The target is a NUDIX family hydrolase from Alphaproteobacteria: MKSRVLNAWTELVRPMFLRPKRTQVAALCLRPATGGPEVLLITSLDTGRWIVPKGWPIEGLSGPETALQEAWEEAGVRRARVEDEPVGVFGYGKRRKNGTVEPVETYVYRMLVDEISDSYPEAGRRKLRWVAPSEAANMVQEPQLQDLLRQL

The starting binder is a nanobody: EVQLVESGGGVVQPGRSLRLSCAASGFTISDYAMHWVRQAPGKGLEWIGNIFFNGLTKYNPSLKSLVTISRDDSTNTLYLQMNSLRAEDTAIYYCARWGRGYSRGGDFEYWGKGTLVTVSS

Co-folded model of the target and the binder:
Amino acid sequence: MKSRVLNAWTELVRPMFLRPKRTQVAALCLRPATGGPEVLLITSLDTGRWIVPKGWPIEGLSGPETALQEAWEEAGVRRARVEDEPVGVFGYGKRRKNGTVEPVETYVYRMLVDEISDSYPEAGRRKLRWVAPSEAANMVQEPQLQDLLRQL
Amino acid sequence: EVQLVESGGGVVQPGRSLRLSCAASGFTISDYAMHWVRQAPGKGLEWIGNIFFNGLTKYNPSLKSLVTISRDDSTNTLYLQMNSLRAEDTAIYYCARWGRGYSRGGDFEYWGKGTLVTVSS
Repeated sequence: MKSRVLNAWTELVRPMFLRPKRTQVAALCLRPATGGPEVLLITSLDTGRWIVPKGWPIEGLSGPETALQEAWEEAGVRRARVEDEPVGVFGYGKRRKNGTVEPVETYVYRMLVDEISDSYPEAGRRKLRWVAPSEAANMVQEPQLQDLLRQL
Repeated sequence: EVQLVESGGGVVQPGRSLRLSCAASGFTISDYAMHWVRQAPGKGLEWIGNIFFNGLTKYNPSLKSLVTISRDDSTNTLYLQMNSLRAEDTAIYYCARWGRGYSRGGDFEYWGKGTLVTVSS
């Protein structure tokens, strides 16, 4: 029942708004803790692997704004002070349904979390952990993300 | 079930104003970035603007002075105010939610069915 008009929305995204390239945006959420800052990890919905909140660029939002929206939707970060420039980039291969692997670059925006809510879009769908950066580096799989976390 | 229903379209004279509504159900609109998009006859989709979860709005620069997006959280309704309407504003107007984990393949968003606005002198 999906009309050609609805599919035209997705095709229009490619040249103008949503799909400039294979780029994603991630949120590196930090909070103060007794032993130093902690970072937020979440489990991916499809594999259960530990990742940071991330997603495709959102039409009309900058990189930092996209990172804030993703941190809200996936982890309940209600308010945070996000940095204007990325603190790092990591790559990974995203398997497509047709079996090909699409390389994805993910730009990471650091943010200091001011407020968390337990009522948010994906509440209950993912595990969340606040951990020290060195522990986080041992939990994620992408080498450049591991390096970034160890530099905190 | 996520649903978006646009309303408020119709025939309107040039120079007039019109406010479109988008009633959302199955989710809370203030949790998401919500968008307005339009499609004129024979043309591609044109992004109008959005409103963030935190209330900040952004607009297509070519439309910035002519449109205002707002929402009413108590009625779970998104609005598009359009002023000084012109013939080129004739289009089907859609509200949309960008979702990245809700689709199977090519469809990543939720859309309404649209509401037709005809600006006719």

The starting design has no reliably modelled position on the target. All structures and changes in binding described here are predictions, not measurements. Residues are numbered sequentially along each chain, not by an antibody scheme, and each variant is compared with its parent, the best design so far.

## Phe53Asn

Problem: What happens when Phe53Asn puts a small amide in place of an aromatic ring in the binder's CDR2?

Solution: The variant ranks worse. Neither design has a dependable pose, so contacts cannot tell us why.

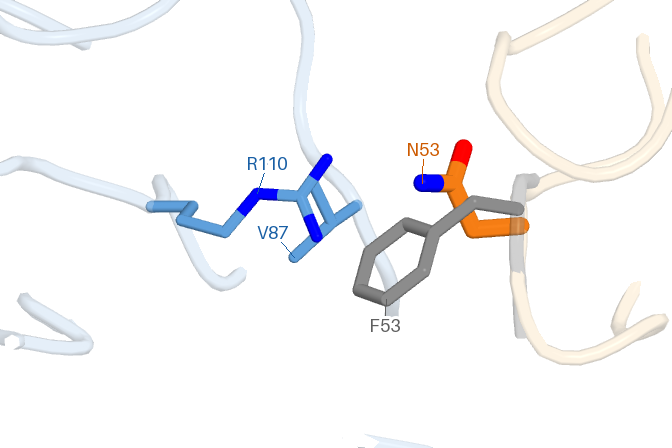
Phe53Asn is overlaid on the new pose with target Val87 and Arg110, the old side chain gray, the new one orange and target residues blue. Here and below, any dashes link polar atoms that lie close in one sampled model; some don't hold up in repeat predictions, and the text doesn't count them.

## Phe53Gln + Asp107Gln

Problem: How does a longer amide fare when CDR3 also loses a negative charge, in Phe53Gln + Asp107Gln?

Solution: It underperforms in silico. Placement remains uncertain, and the two changes cannot be judged separately.

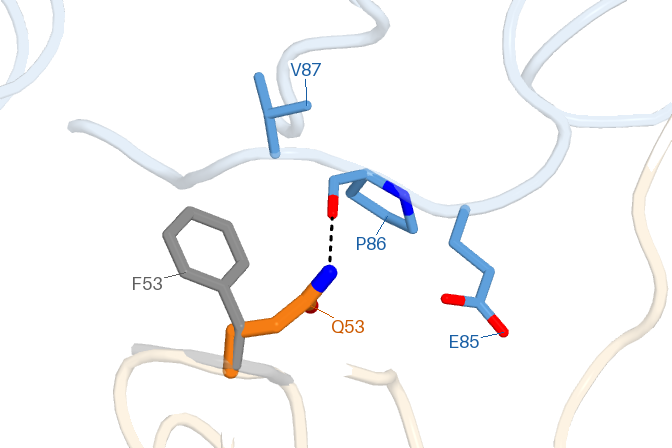
Phe53Gln is overlaid on the new pose with target Glu85, Pro86 and Val87.

## Phe53Ile + Lys58Tyr

Problem: Phe53Ile + Lys58Tyr keeps one CDR2 site hydrophobic and makes another aromatic. What would you expect?

Solution: The pair is inferior by the score. With no trustworthy pose, the cost could lie with either the lost ring or the replaced lysine.

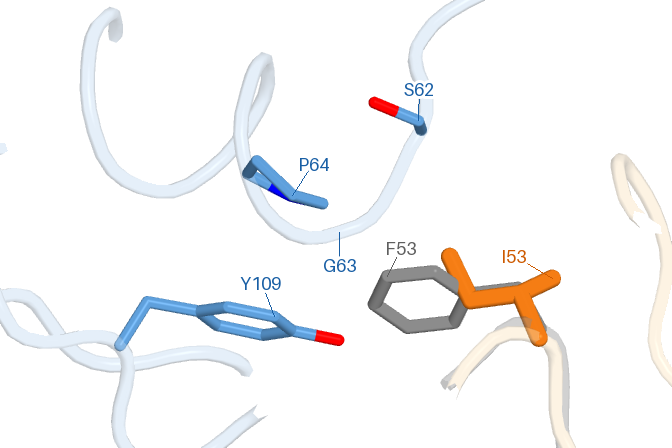
Phe53Ile is overlaid on the new pose with target Ser62, Pro64 and Tyr109.

## Arg100Tyr

Problem: What follows from Arg100Tyr, which trades a positive charge in CDR3 for a neutral ring?

Solution: The variant is predicted to bind more weakly. Its position is as uncertain as the parent's, leaving the cause open.

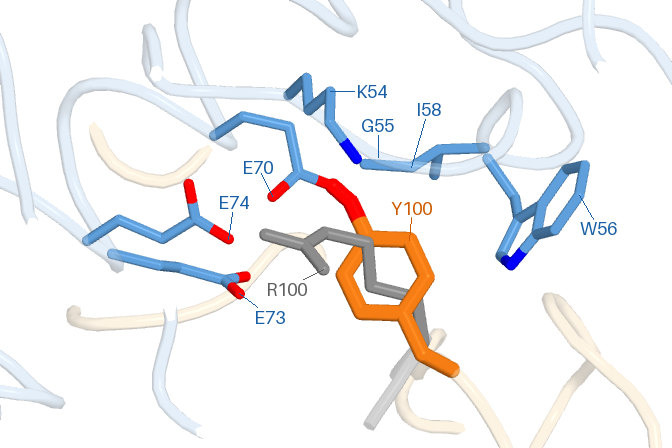
Arg100Tyr appears with target Trp56, Glu70, Glu73 and Glu74.

## Asp31Tyr + Asp107Gly

Problem: Asp31Tyr + Asp107Gly removes an acid from both CDR1 and CDR3. How does it compare?

Solution: It ranks about the same, and the parent stays. No clear pose emerges, and the changes may be neutral or may offset each other.

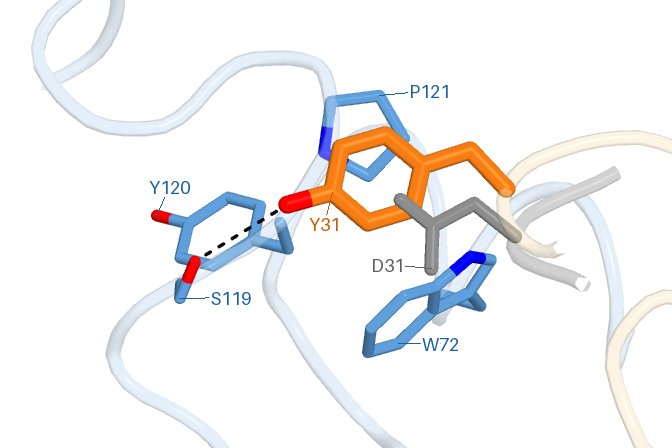
Asp31Tyr appears with target Trp72, Ser119, Tyr120 and Pro121.

## Phe53Ser + Asp107Gln

Problem: What about a small hydroxyl in CDR2 and an amide in CDR3, Phe53Ser + Asp107Gln?

Solution: This ranks worse, again without a reliable pose. Every variant lacking binder Phe53 has fallen behind, suggesting that the ring matters, though only Phe53Asn tests it alone.

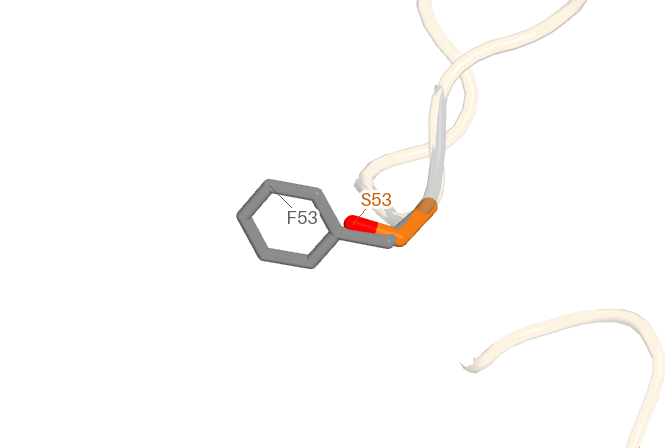
Phe53Ser is overlaid on the new pose, with no target residue near enough to draw.

## Arg100Lys

Problem: Arg100Lys exchanges one positive side chain for another in CDR3. What does that do?

Solution: The variant is predicted to bind far more tightly and becomes the parent. A well-defined pose appears, with binder Lys100 forming salt bridges to target Glu70, Glu73, Glu74 and Glu122.

Charge alone cannot explain this, since arginine is positive too. Lysine's compact ammonium group probably fits this acidic cluster better than arginine's broad, flat guanidinium, while the tyrosine tried earlier offers no charge at all.

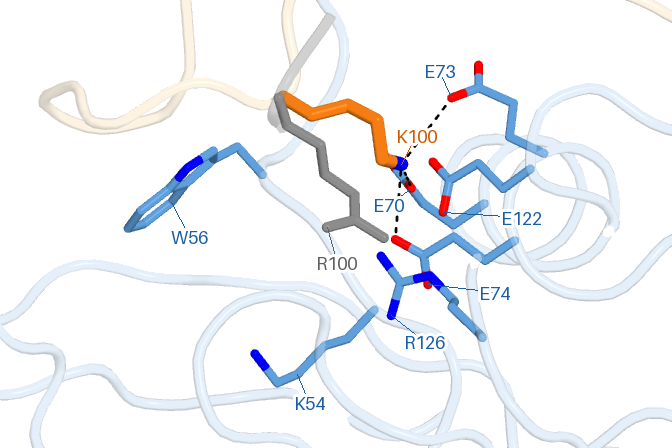
Arg100Lys appears with target Glu70, Glu73, Glu74 and Glu122.

## Lys58His + Ser103Glu

Problem: Lys58His + Ser103Glu puts an imidazole in CDR2 and an acid in CDR3. Which way does the prediction move?

Solution: The variant is far superior by the score, and both changes carry forward. At binder position 58, a salt bridge to target Glu65 gives way to a hydrogen bond and packing. Neither serine nor glutamate at binder position 103 holds a consistent contact here, so the contacts do not explain so large a gain.

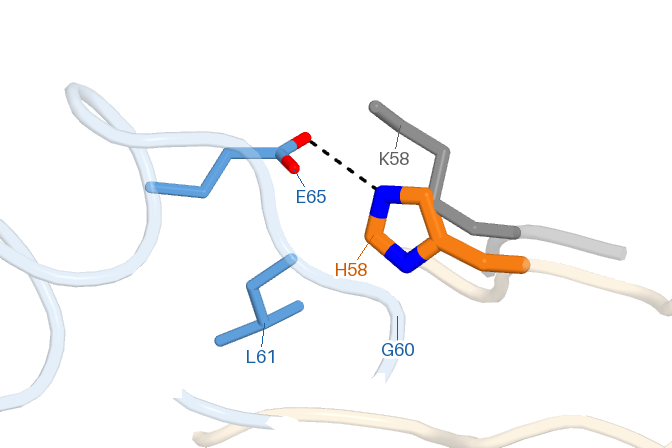
Lys58His appears with target Gly60, Leu61 and Glu65.

## Asp31Glu

Problem: Asp31Glu lengthens a CDR1 acid by one methylene. What is the effect?

Solution: It underperforms heavily in silico. Both residues make backbone hydrogen bonds to target Gln69 and Trp72 and rest against Pro121, so the contacts leave the loss unexplained. The shorter aspartate may better support the loop's shape.

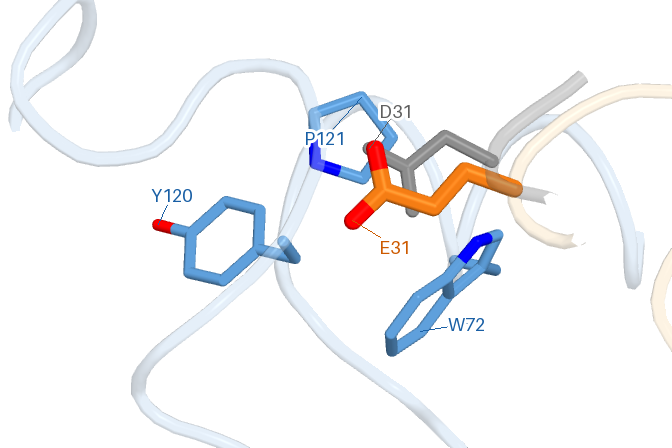
Asp31Glu appears with target Trp72, Tyr120 and Pro121.

## Arg104Pro

Problem: How does CDR3 respond to Arg104Pro, which removes a charge and constrains the backbone?

Solution: The variant ranks far worse. Binder Arg104 has no lasting target contact, whereas proline makes a backbone hydrogen bond to target Arg14 and lies against Arg22 and Trp56. Added contacts need not help, and proline may force an unfavorable loop conformation.

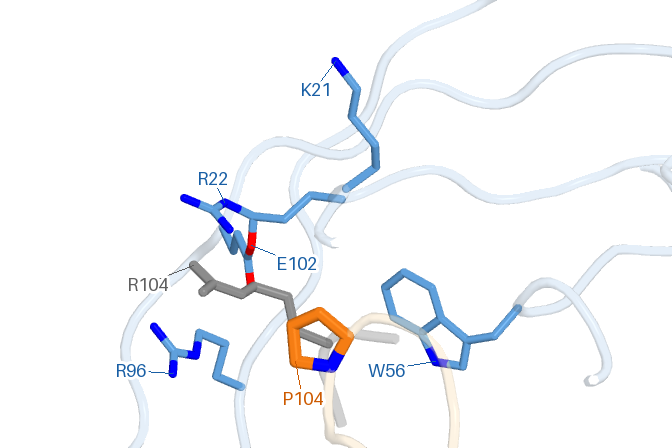
Arg104Pro appears with target Arg22, Trp56 and Arg96.

## Asp31Tyr + Phe52Leu

Problem: Asp31Tyr + Phe52Leu adds a ring to CDR1 and takes one from CDR2. How does that balance out?

Solution: Predicted binding is much weaker, and the pose shifts. Binder Tyr31 keeps the aspartate's contacts, adding packing against target Trp72 and Tyr120 and a hydrogen bond to Ser119. Binder Leu52 still meets target Leu61 but loses the phenylalanine's contacts with Glu65 and Gln69. Either change could be responsible.

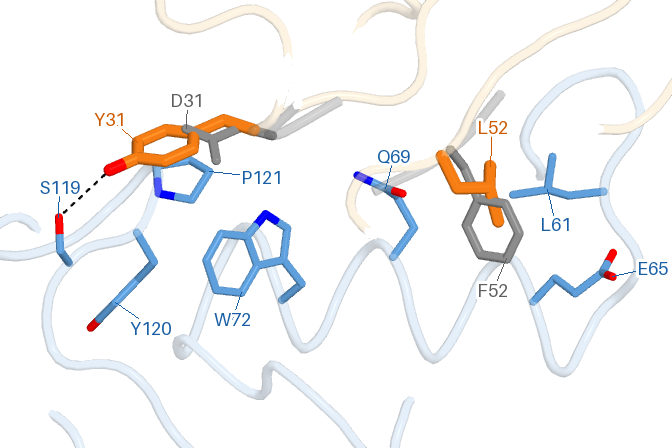
Asp31Tyr + Phe52Leu appears with target Leu61, Glu65, Gln69, Trp72 and Tyr120.

## Lys100His

Problem: Where does Lys100His, an imidazole in place of the CDR3 amine, leave the design?

Solution: It is far inferior by the score. Salt bridges to target Glu70, Glu73 and Glu74 disappear. Histidine instead hydrogen-bonds to target Glu70 and Glu73, packs against them and against Ile58 and Gln69, and pairs backbones with Trp56.

The pose moves, making some contacts elsewhere but costing binder Trp98 its packing with target Pro57, and binder Phe108 its packing with target Glu59. A mostly neutral ring probably cannot satisfy the clustered acids as lysine does.

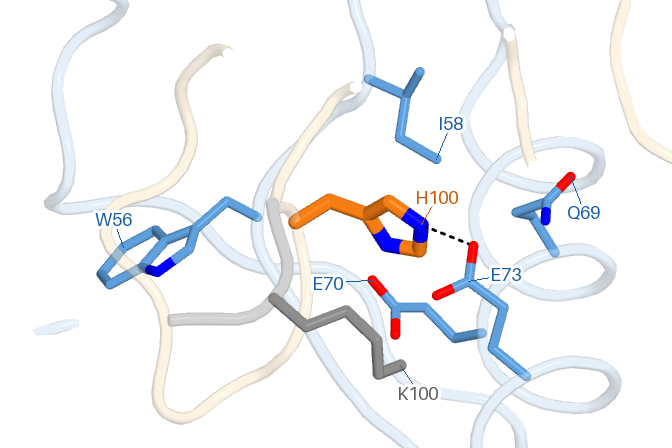
Lys100His is overlaid on the new pose with target Trp56, Ile58, Gln69, Glu70 and Glu73.

## Tyr32Trp

Problem: What comes of enlarging a CDR1 aromatic with Tyr32Trp?

Solution: The variant underperforms in silico. Either ring sits against target Glu73 and Pro121, but the pose shifts, and binder Tyr102 gains packing with target Trp56 and a hydrogen bond to target Glu102. The bulkier indole may nudge the binder into a poorer overall fit.

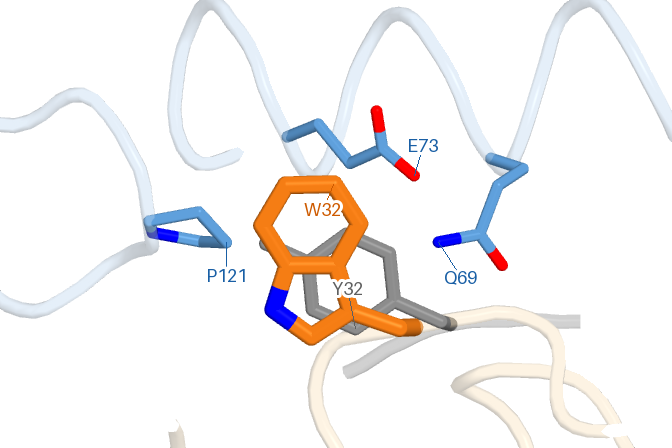
Tyr32Trp appears with target Gln69, Glu73 and Pro121.

## Arg104Gln + Gly105Leu

Problem: Arg104Gln + Gly105Leu removes a charge and adds bulk at adjacent CDR3 sites. What is your guess?

Solution: The variant is predicted to bind far more weakly and can no longer be placed reliably. In the parent, binder Arg104 has no regular partner and Gly105 only grazes target Trp56. These residues may matter for loop shape, since glycine permits backbone angles that leucine resists.

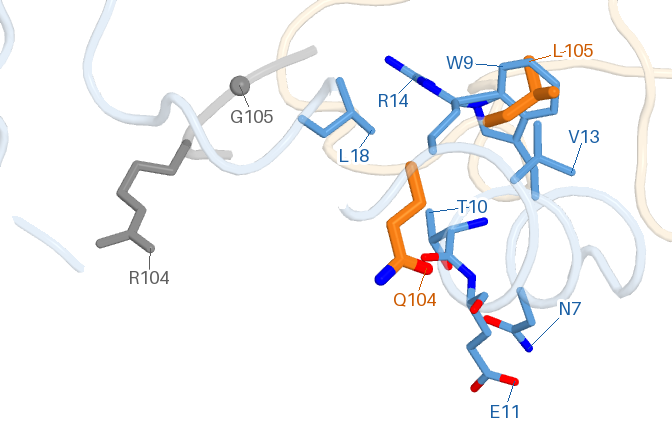
Arg104Gln + Gly105Leu is overlaid on the parent's pose with target Trp9, Arg14 and Leu18.

## Gly105Tyr + Asp107Lys

Problem: How does CDR3 take an added ring and a charge reversal, Gly105Tyr + Asp107Lys?

Solution: The pair ranks worse. Where glycine just brushes target Trp56, tyrosine packs against target Arg22, Trp56 and Arg96 and hydrogen-bonds to the last. Binder position 107 has no persistent contact before or after. The pose shifts, and that rearrangement or the reversed charge may outweigh the new packing.

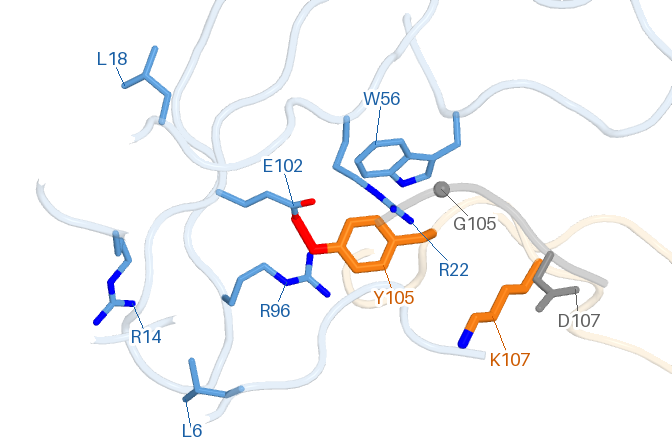
Gly105Tyr + Asp107Lys appears with target Arg22, Trp56 and Arg96.

## Phe52Thr + His58Lys

Problem: Phe52Thr + His58Lys shrinks one CDR2 residue and returns another to lysine. How does it fare?

Solution: It outperforms the parent in silico, and both changes are kept. Binder Thr52 retains contact with target Leu61 but gives up Glu65 and Gln69. Binder Lys58 replaces histidine's hydrogen bond and packing with a salt bridge to target Glu65. As the pose adjusts, binder Ala33 meets target Gln69 and binder Leu56 meets target Glu65.

Neighbors thus seem to cover the surface that the ring vacates, though neither change can take the credit alone.

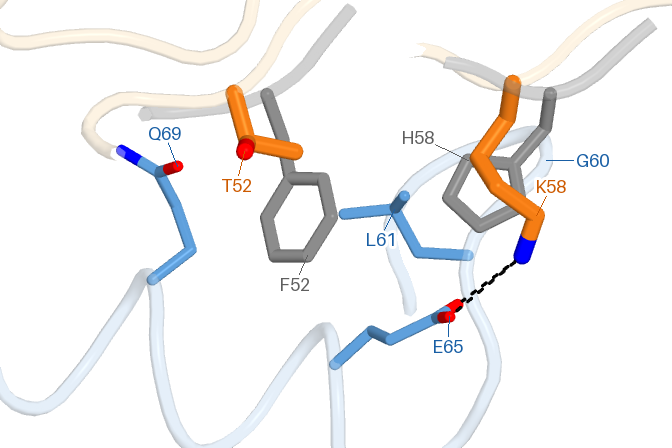
Phe52Thr + His58Lys appears with target Gly60, Leu61, Glu65 and Gln69.

## Trp98His

Problem: What does a smaller CDR3 ring, Trp98His, do to the ranking?

Solution: The variant is about level by the score, so the parent stays. Tryptophan lies along target Pro57, Ile58 and Glu59 and hydrogen-bonds to the Pro57 backbone. Histidine packs only against target Ile58 and bonds to the Glu59 backbone, while binder Ala33 loses target Gln69. The replacement hydrogen bond may help preserve the fit.

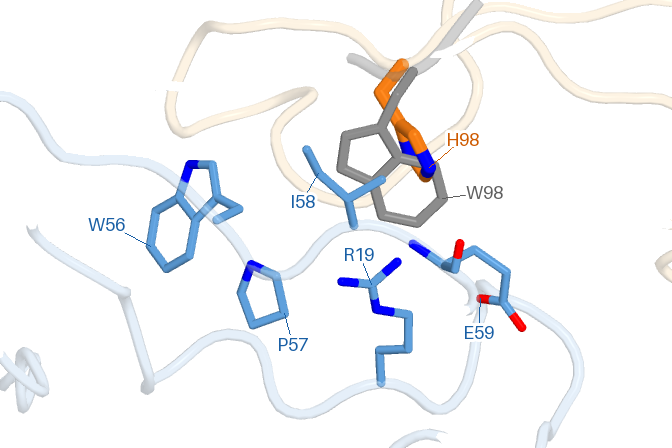
Trp98His appears with target Pro57, Ile58 and Glu59.

## What the target wants

The best design carries Phe52Thr + Arg100Lys + Ser103Glu and ranks far better than the start, with a confidently modelled interface: EVQLVESGGGVVQPGRSLRLSCAASGFTISDYAMHWVRQAPGKGLEWIGNITFNGLTKYNPSLKSLVTISRDDSTNTLYLQMNSLRAEDTAIYYCARWGKGYERGGDFEYWGKGTLVTVSS

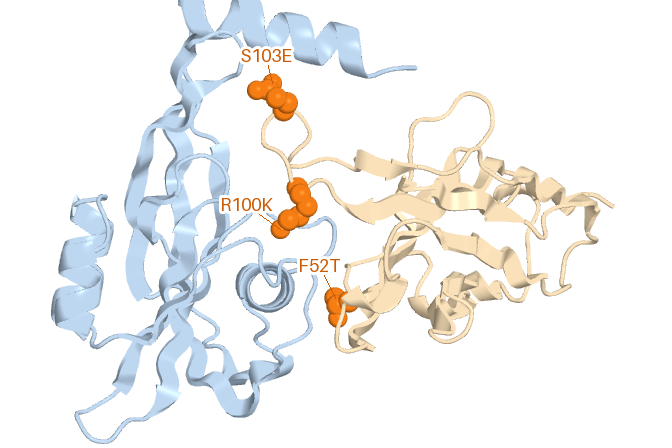
The final complex shows the target in pale blue and the binder in pale orange, with side chains that differ from the start as orange spheres.

The predictions most clearly favor lysine at binder position 100, facing target Glu70, Glu73, Glu74 and Glu122. Further salt bridges join binder Lys58 to target Glu65 and binder Glu103 to target Arg96. Glu103 also engages target Lys97 in this final model, but neither it nor Lys58 is tested alone.

Along the target's helix, the predictions favor a short acid at binder position 31, tyrosine at 32 and phenylalanine at 53, whose ring meets target Leu68, Gln69, Trp72 and Arg78. A small threonine suffices at binder position 52 alongside Lys58.

Aromatic residues cover much of the rest. Binder His35, Trp47, Trp98 and Phe108 gather around target Glu59, with histidine tolerated in place of Trp98, while binder Tyr102 lies against target Trp56, Lys94, Arg96 and Glu102.

On the binder, the predictions argue against replacing Phe53 or Lys100, enlarging residues 31 or 32, or putting proline at 104. They also favor keeping Gly105, although bulk there is tested only alongside other changes. Matched charge and fit appear to count for more on this surface than extra contacts.